Target, a bacterial MoaD family protein: MVSVRFYSLLRLMLGREVVELPWEAGETVRSLVQRAEQAVGSPLSRKLLDGDGVLHTGTIILVNRRNIHHLEGLETPIRDGDTVALFPPGAGG

Starting design, a 65-residue minibinder: DDPNFDYDSEVDLEAAEFAKKYGGEKFLKAVKELKEDAKIAGMTKEEFYANIRELMEYFKERAKQ

Predicted structure:
Amino acid sequence: MVSVRFYSLLRLMLGREVVELPWEAGETVRSLVQRAEQAVGSPLSRKLLDGDGVLHTGTIILVNRRNIHHLEGLETPIRDGDTVALFPPGAGG
Amino acid sequence: DDPNFDYDSEVDLEAAEFAKKYGGEKFLKAVKELKEDAKIAGMTKEEFYANIRELMEYFKERAKQ
Repeated sequence: MVSVRFYSLLRLMLGREVVELPWEAGETVRSLVQRAEQAVGSPLSRKLLDGDGVLHTGTIILVNRRNIHHLEGLETPIRDGDTVALFPPGAGG
Repeated sequence: DDPNFDYDSEVDLEAAEFAKKYGGEKFLKAVKELKEDAKIAGMTKEEFYANIRELMEYFKERAKQ
């Protein structure tokens, strides 16, 4: 299982703190965000990514408390048991 | 600006004044949670204030219904 945790305004807007998903081989941060979006029924991708599929300025994503900016970005591999934290950008950003 | 920016001090005064008009204790709880989120994420000062502004707009919108 992989845990996707929602922080900041995502937590308020979704009314939940976490979704648990079965881990799939070859999973990346990008594919996990898409699966989480389908699971919660809300447009997570639009809040986190722009129209070109790149992180919005101000979006923060952690894998096991490490910012993906210091890893491989949206293509960071996800392992079974990982926790991914999603922080949307703020206003005016 | 300040790499050791203290999330707790200035925002507390602004949050208290805002809560009198919008959301009350619910808003104050949300600010407290956002401060913890900011520490976890390692938010910059600008990122933190942008999040505070979004939270305030969220509560203003709910107040208007």

The site combined a hydrophobic patch, formed by the target's strand residues Ile60 and Phe87, with loops carrying Tyr7, Ser8, Gly90 and Ala91 and a helical stretch carrying Leu9, Arg11 and Leu12. The binder met it with its second and third helices. All structures and binding effects described here came from computation, and none was measured. Each variant was built on the best design so far, called the template.

The first edit, Glu33Arg, reversed the charge of a binder residue in helix 2 that formed a salt bridge with the target's Arg11. This variant was predicted to bind about as tightly as the template, and was not kept. The arginine lay against Arg11 despite their like charges and formed a salt bridge with the target's Glu17, so the gain and the cost may have cancelled.

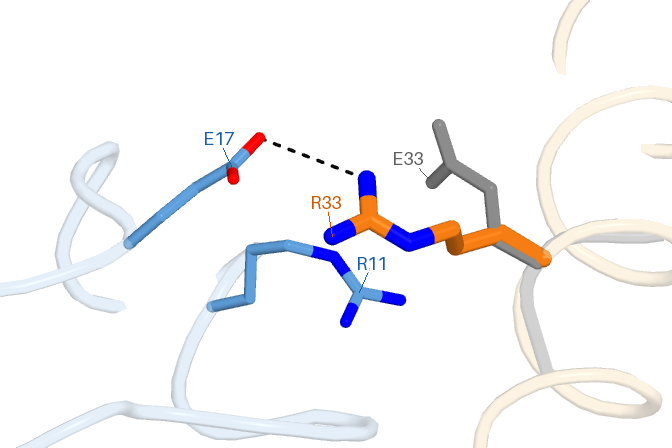
Glu33Arg, with the old side chain in gray, the new one in orange and the target's Arg11 and Glu17 in blue. Each close-up shows one of several predicted models, with close polar atoms joined by dashes; the discussion ignores those that don't recur across predictions.

Asp37Ser shortened a helix 2 residue that rested against the target's Tyr7, hydrogen-bonded to the backbone of Ser8 and paired with Arg11. Taken alone, this edit was predicted to weaken binding greatly. The variant could not be placed reliably on the target. Serine has neither the charge nor the reach of aspartate, and probably could not hold the backbone and the arginine together.

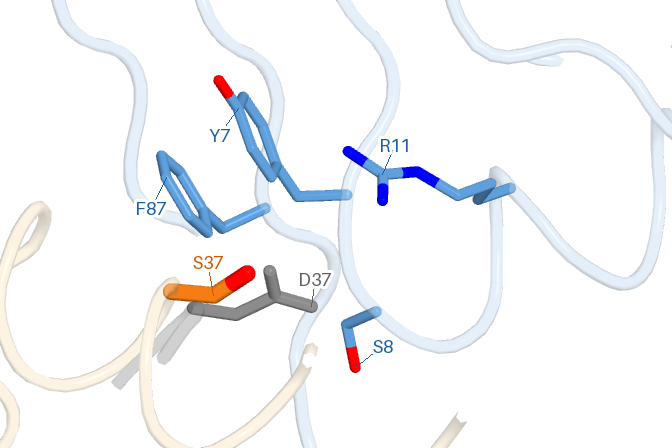
Asp37Ser beside the target's Tyr7, Ser8, Arg11 and Phe87.

Ile40Trp/Ala50Trp/Asn51Ser/Tyr58Val altered both contact helices. Ile40 had touched the target's Phe87, Ala50 had met Gly90 and shared a backbone hydrogen bond with Ala91, Asn51 had grazed Ser8, Pro88 and Gly90, and Tyr58 had covered Leu9 and Leu12. The computed outcome for engagement of the target was a large loss. No dependable bound structure emerged. The tryptophans may have crowded the interface, but no single edit could be blamed.

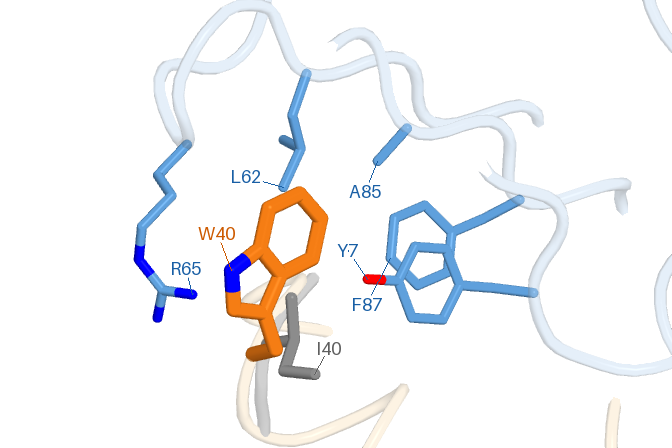
Ile40Trp, laid onto the template's pose, near the target's Tyr7, Leu62 and Phe87.

Glu54Ile replaced a helix 3 glutamate lying against the target's Leu9, Gly90 and Ala91. With this edit, the binder was expected to bind less readily. Isoleucine kept Leu9 and Gly90 but lost Ala91, and the binder's Arg53 lost its hydrogen bond to the Ala91 backbone. A side chain that branches so near the helix may have fitted poorly against the target's loop, hydrophobic though it was.

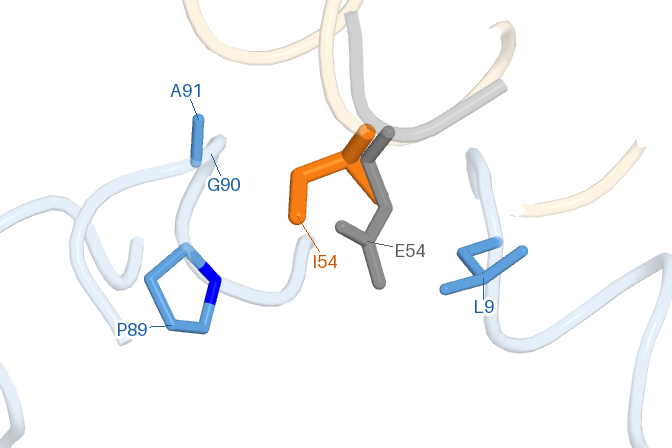
Glu54Ile with the target's Leu9, Pro89, Gly90 and Ala91.

Glu47Asp trimmed a helix 3 residue that only brushed the target's Gly58 and Ile60. For this variant, the modelled association was on par with the template, which stayed in place. Aspartate still skimmed Gly58, and the binder's Tyr58 gained a hydrogen bond to the backbone of the target's Leu12. The length of so peripheral an acid seemed to matter little.

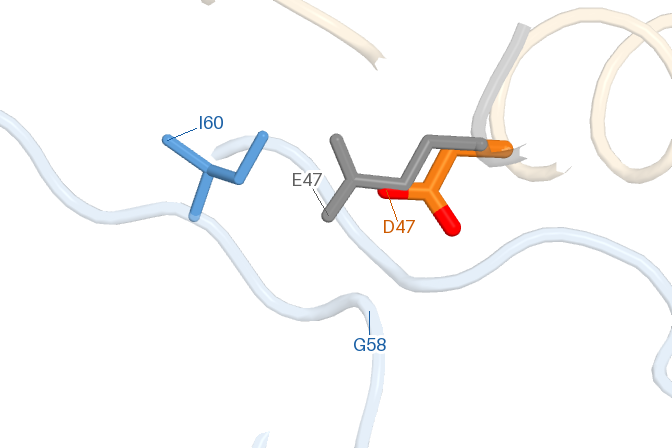
Glu47Asp near the target's Gly58 and Ile60.

Met43Glu put a charge in the loop between the contact helices, where methionine made glancing contact with the target's Ser8, Ile60 and Phe87. The complex was predicted to be about as tight as before, and the edit was dropped. Glutamate grazed the same residues, probably remaining too exposed for its charge to cost much.

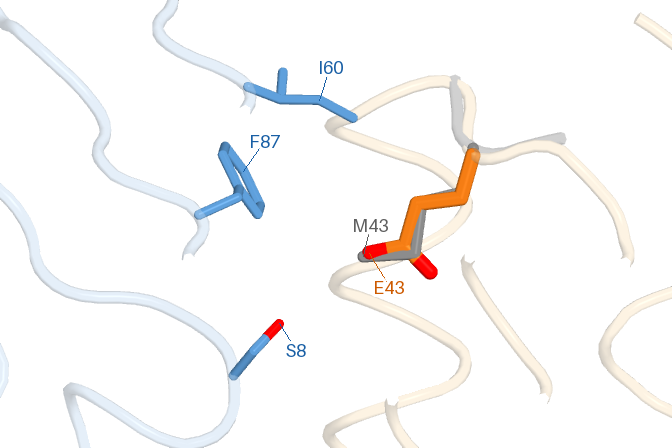
Met43Glu near the target's Ser8, Ile60 and Phe87.

Glu54Ala cut back the glutamate that lay against the target's Leu9, Gly90 and Ala91. This variant was predicted to bind more tightly and became the template. Alanine stayed against Gly90 and Ala91, while the binder's Arg53 gained contact with the target's Gly93. Since isoleucine had also removed the charge and fared worse, small size was the likelier benefit: a methyl group leaves room for a loop to settle close, and alanine suits a helix well.

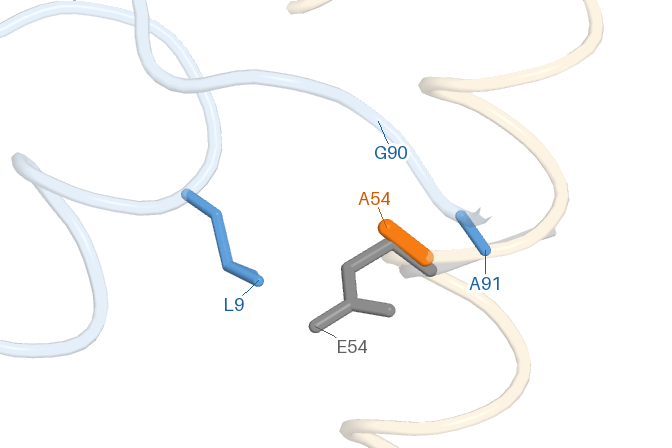
Glu54Ala with the target's Leu9, Gly90 and Ala91.

Glu33Gly/Asp37Asn/Asn51Phe/Tyr58Phe removed both acids paired with the target's Arg11, including the one that also held Tyr7 and Ser8. In this template, Asn51 hydrogen-bonded to the target's Ser8, and Tyr58 covered Leu9, Leu12 and Met13. Taken as a whole, the variant was expected to bind far less tightly. Its position on the target was uncertain. Lost salt bridges, a helix-loosening glycine and a bulky ring at position 51 were all plausible causes.

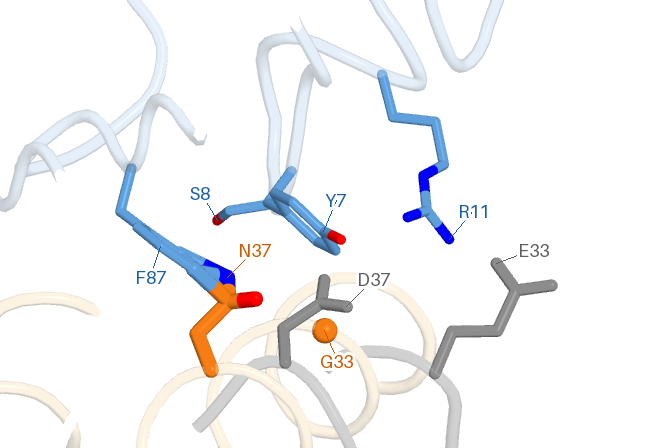
Asp37Asn and Glu33Gly with the target's Tyr7, Ser8, Arg11 and Phe87.

Ala41Gly removed a helix 2 methyl group that sat on the target's Ile60 and Phe87. The computed outcome for binding was an improvement, and the edit joined Glu54Ala in the template. Glycine only skimmed Ile60, Leu62 and Phe87, but the binder's Ile40 now reached the target's Tyr7. Glycine usually costs helix stability, so the gain may have come from letting this helix seat better against the target.

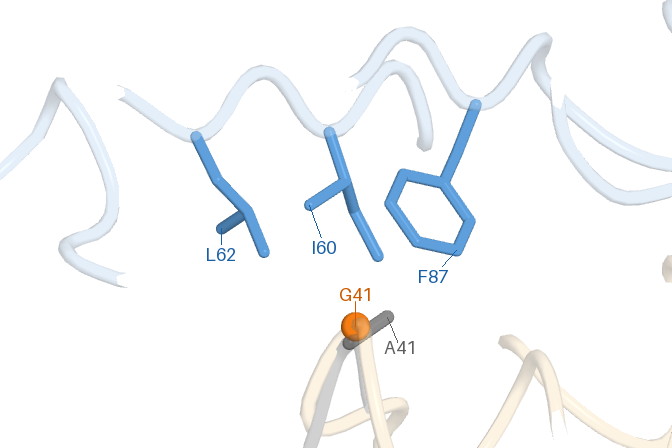
Ala41Gly facing the target's Ile60, Leu62 and Phe87.

Asp37Pro/Asn51Thr/Arg53Thr/Ala54Thr replaced the aspartate that held the target's Tyr7, Ser8 and Arg11, along with part of helix 3. There, Asn51 had hydrogen-bonded to Ser8 and Arg53 to the backbone of Ala91 and Gly92, while Ala54 had touched Gly90 and Ala91. So edited, the binder was predicted to bind far less readily. No trustworthy arrangement of the complex was found. Proline disrupts helices and threonine suits them poorly, so the fold may have suffered along with the contacts.

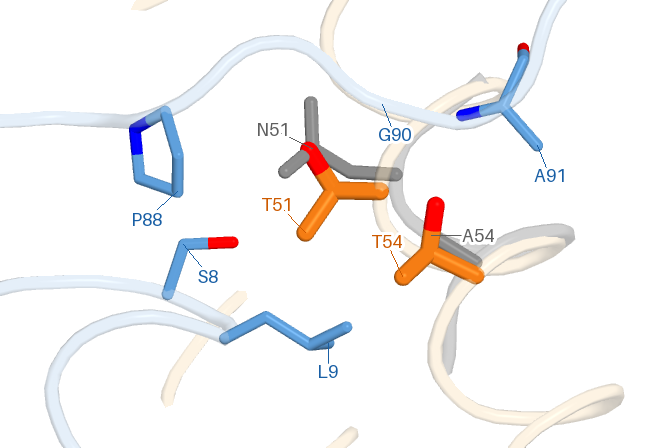
Ala54Thr and Asn51Thr, laid onto the template's pose, near the target's Ser8, Leu9, Gly90 and Ala91.

Tyr58Leu exchanged the helix 3 ring covering the target's Leu9, Leu12 and Met13 for a smaller hydrophobic group. For the binder carrying it, predicted association was level with the template, and tyrosine stayed. Leucine kept Leu9 and Leu12 while losing Met13, which suggested that covering the leucines mattered more than having a ring.

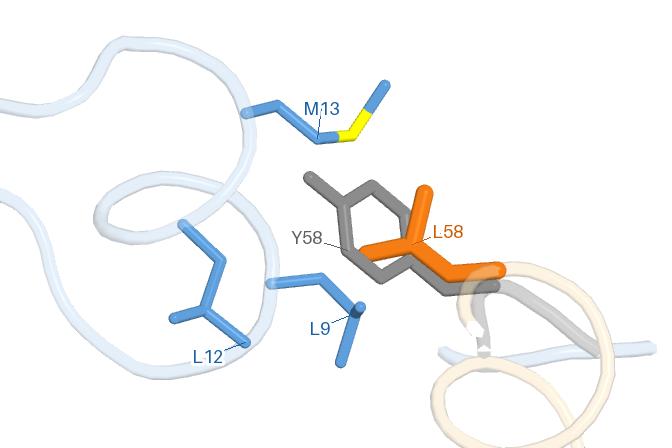
Tyr58Leu with the target's Leu9, Leu12 and Met13.

Ile40Val shortened the helix 2 residue resting on the target's Tyr7 and Phe87. The modelled complex was about as tight as the template's, so isoleucine remained. Valine reached both rings, apparently supplying enough hydrophobic surface with one carbon fewer.

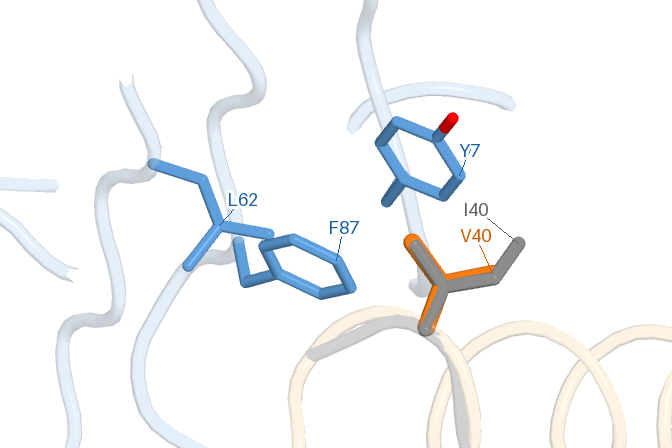
Ile40Val with the target's Tyr7, Leu62 and Phe87.

Glu47Val put a hydrophobic residue where glutamate had brushed the target's Gly58 and Ile60. This variant was predicted to bind about as tightly as the template and was set aside. Valine made firmer contact with Gly58, while the binder's Arg53 lost its hydrogen bond to the target's Ala91. These changes may have offset each other, or both may have been minor.

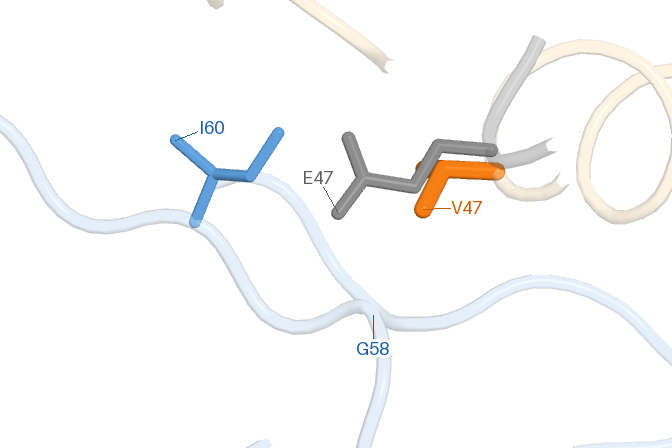
Glu47Val near the target's Gly58 and Ile60.

Asp37Trp placed a large aromatic group where aspartate engaged the target's Tyr7, Ser8 and Arg11. On its own, the edit was expected to make binding much weaker. The variant had no reliable placement. With both serine and tryptophan faring badly as single edits, the likely requirement was a compact acid able to accept a backbone hydrogen bond while pairing with Arg11.

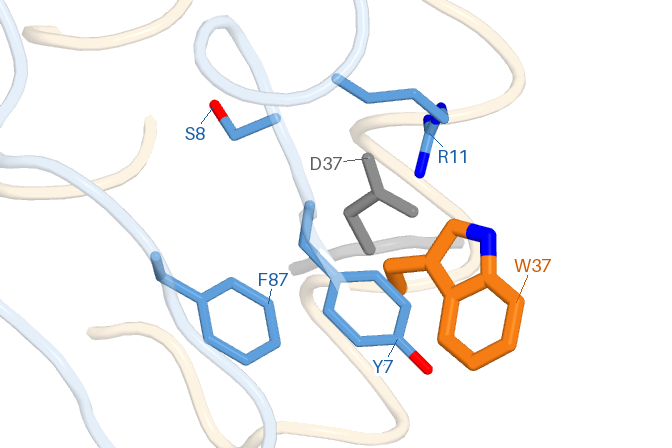
Asp37Trp, laid onto the template's pose, with the target's Tyr7, Ser8, Arg11 and Phe87.

Asp2Pro/Leu13Lys/Glu33Arg/Lys64Ala revisited the glutamate paired with the target's Arg11. The other positions, in the binder's opening loop, helix 1 and the end of helix 3, had no lasting contact with the target. The predicted outcome for engagement was an improvement, and all four edits entered the template. Arg33 again lay along Arg11 and bridged to Glu17, the other new residues stayed clear of the target, and the binder's Arg53 lost its hydrogen bond to Ala91. The contacts did not explain the gain, particularly as Glu33Arg alone had been neutral on an earlier template.

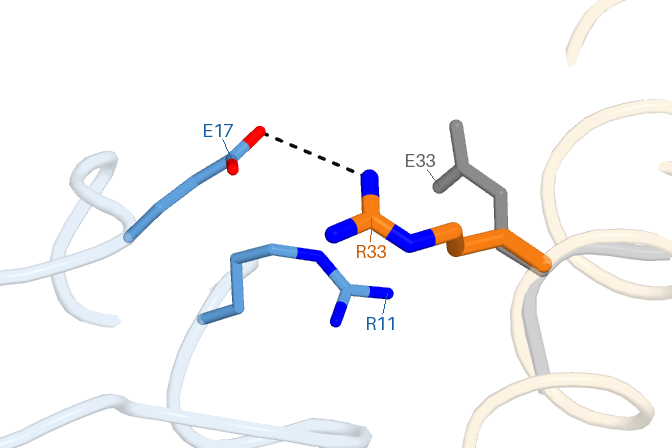
Glu33Arg with the target's Arg11 and Glu17.

Lys21Arg swapped one positive residue for another at a helix 1 position with no steady hold on the target. With this edit, the binder was predicted to bind much as before, and lysine was retained. Arginine made no lasting contact either, which probably explained the indifference.

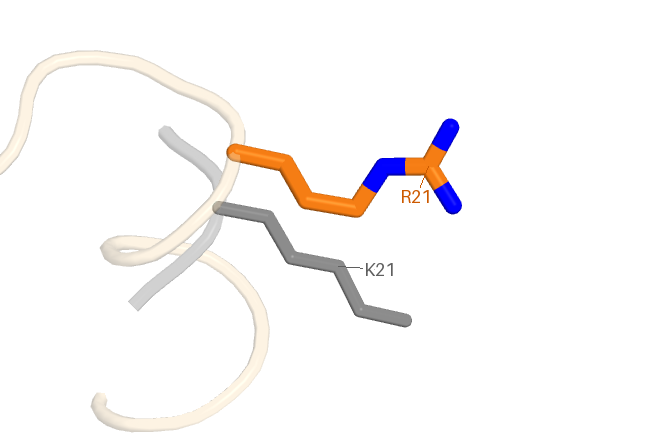
Lys21Arg, with no target residue near enough to be drawn.

Arg33Gln/Gly41Ala/Thr44Ser/Ala54Glu restored two starting residues and changed two others. Arg33 had engaged the target's Arg11 and Glu17, Gly41 had skimmed Ile60, Leu62 and Phe87, and Ala54 had touched Leu9, Gly90 and Ala91, while the loop residue Thr44 had no regular partner. For this variant, computed association was strongly disfavored relative to the template. Gln33 still touched Arg11 but lacked the Glu17 salt bridge, Ala41 pressed on Ile60 and Phe87, Ser44 stayed clear, and Glu54 kept alanine's partners. Undoing two individually helpful edits probably contributed, though their shares could not be separated from the rest.

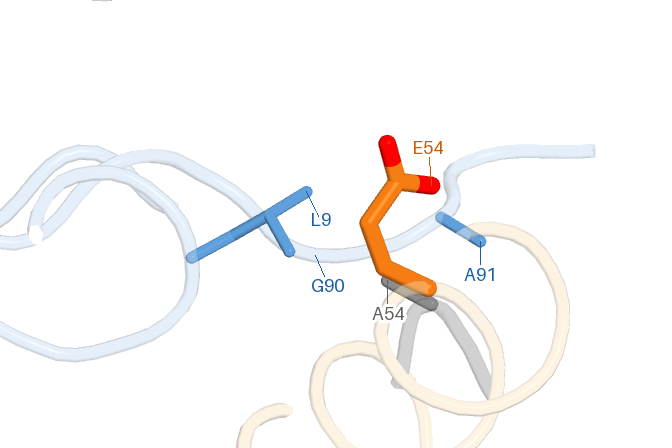
Ala54Glu with the target's Leu9, Gly90 and Ala91.

The best design carried Asp2Pro/Leu13Lys/Glu33Arg/Ala41Gly/Glu54Ala/Lys64Ala and was predicted to bind far better than the starting design.

Its sequence: DPPNFDYDSEVDKEAAEFAKKYGGEKFLKAVKRLKEDAKIGGMTKEEFYANIRALMEYFKERAAQ

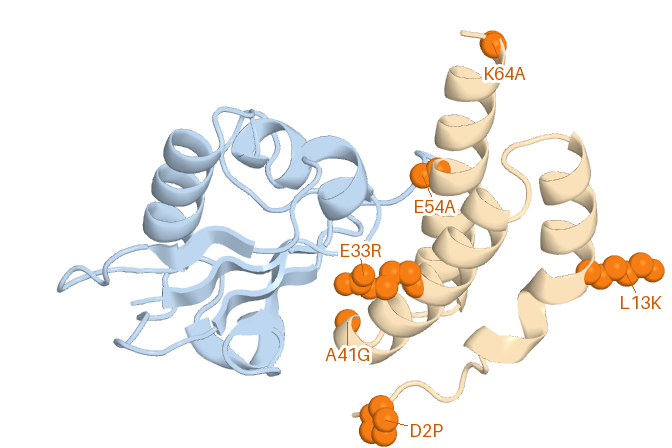
The whole final complex, with the target in pale blue, the binder in pale orange and the side chains that differ from the start as orange spheres.

Above all, the predictions favored keeping aspartate at binder position 37, where it met the target's Tyr7, Ser8 backbone and Arg11. They also favored very small residues at two close approaches: glycine at 41, opposite Ile60 and Phe87, and alanine at 54, against Gly90 and Ala91. Hydrophobic contacts allowed some choice, with isoleucine or valine at 40 against Tyr7 and Phe87, and tyrosine or leucine at 58 against Leu9 and Leu12. Position 33 could pair with Arg11 as glutamate or with Glu17 as arginine.

The binder's Leu34 and Asn51 at the target's Ser8, Ala50 at Gly90 and Ala91, and Leu55 at Leu9 completed the modelled interface, though none was tested alone. Edits at peripheral positions 43 and 47 made little difference. The predictions argued against replacing Asp37 or adding bulk at 41 or 54, and every variant that changed several interface residues at once fared far worse.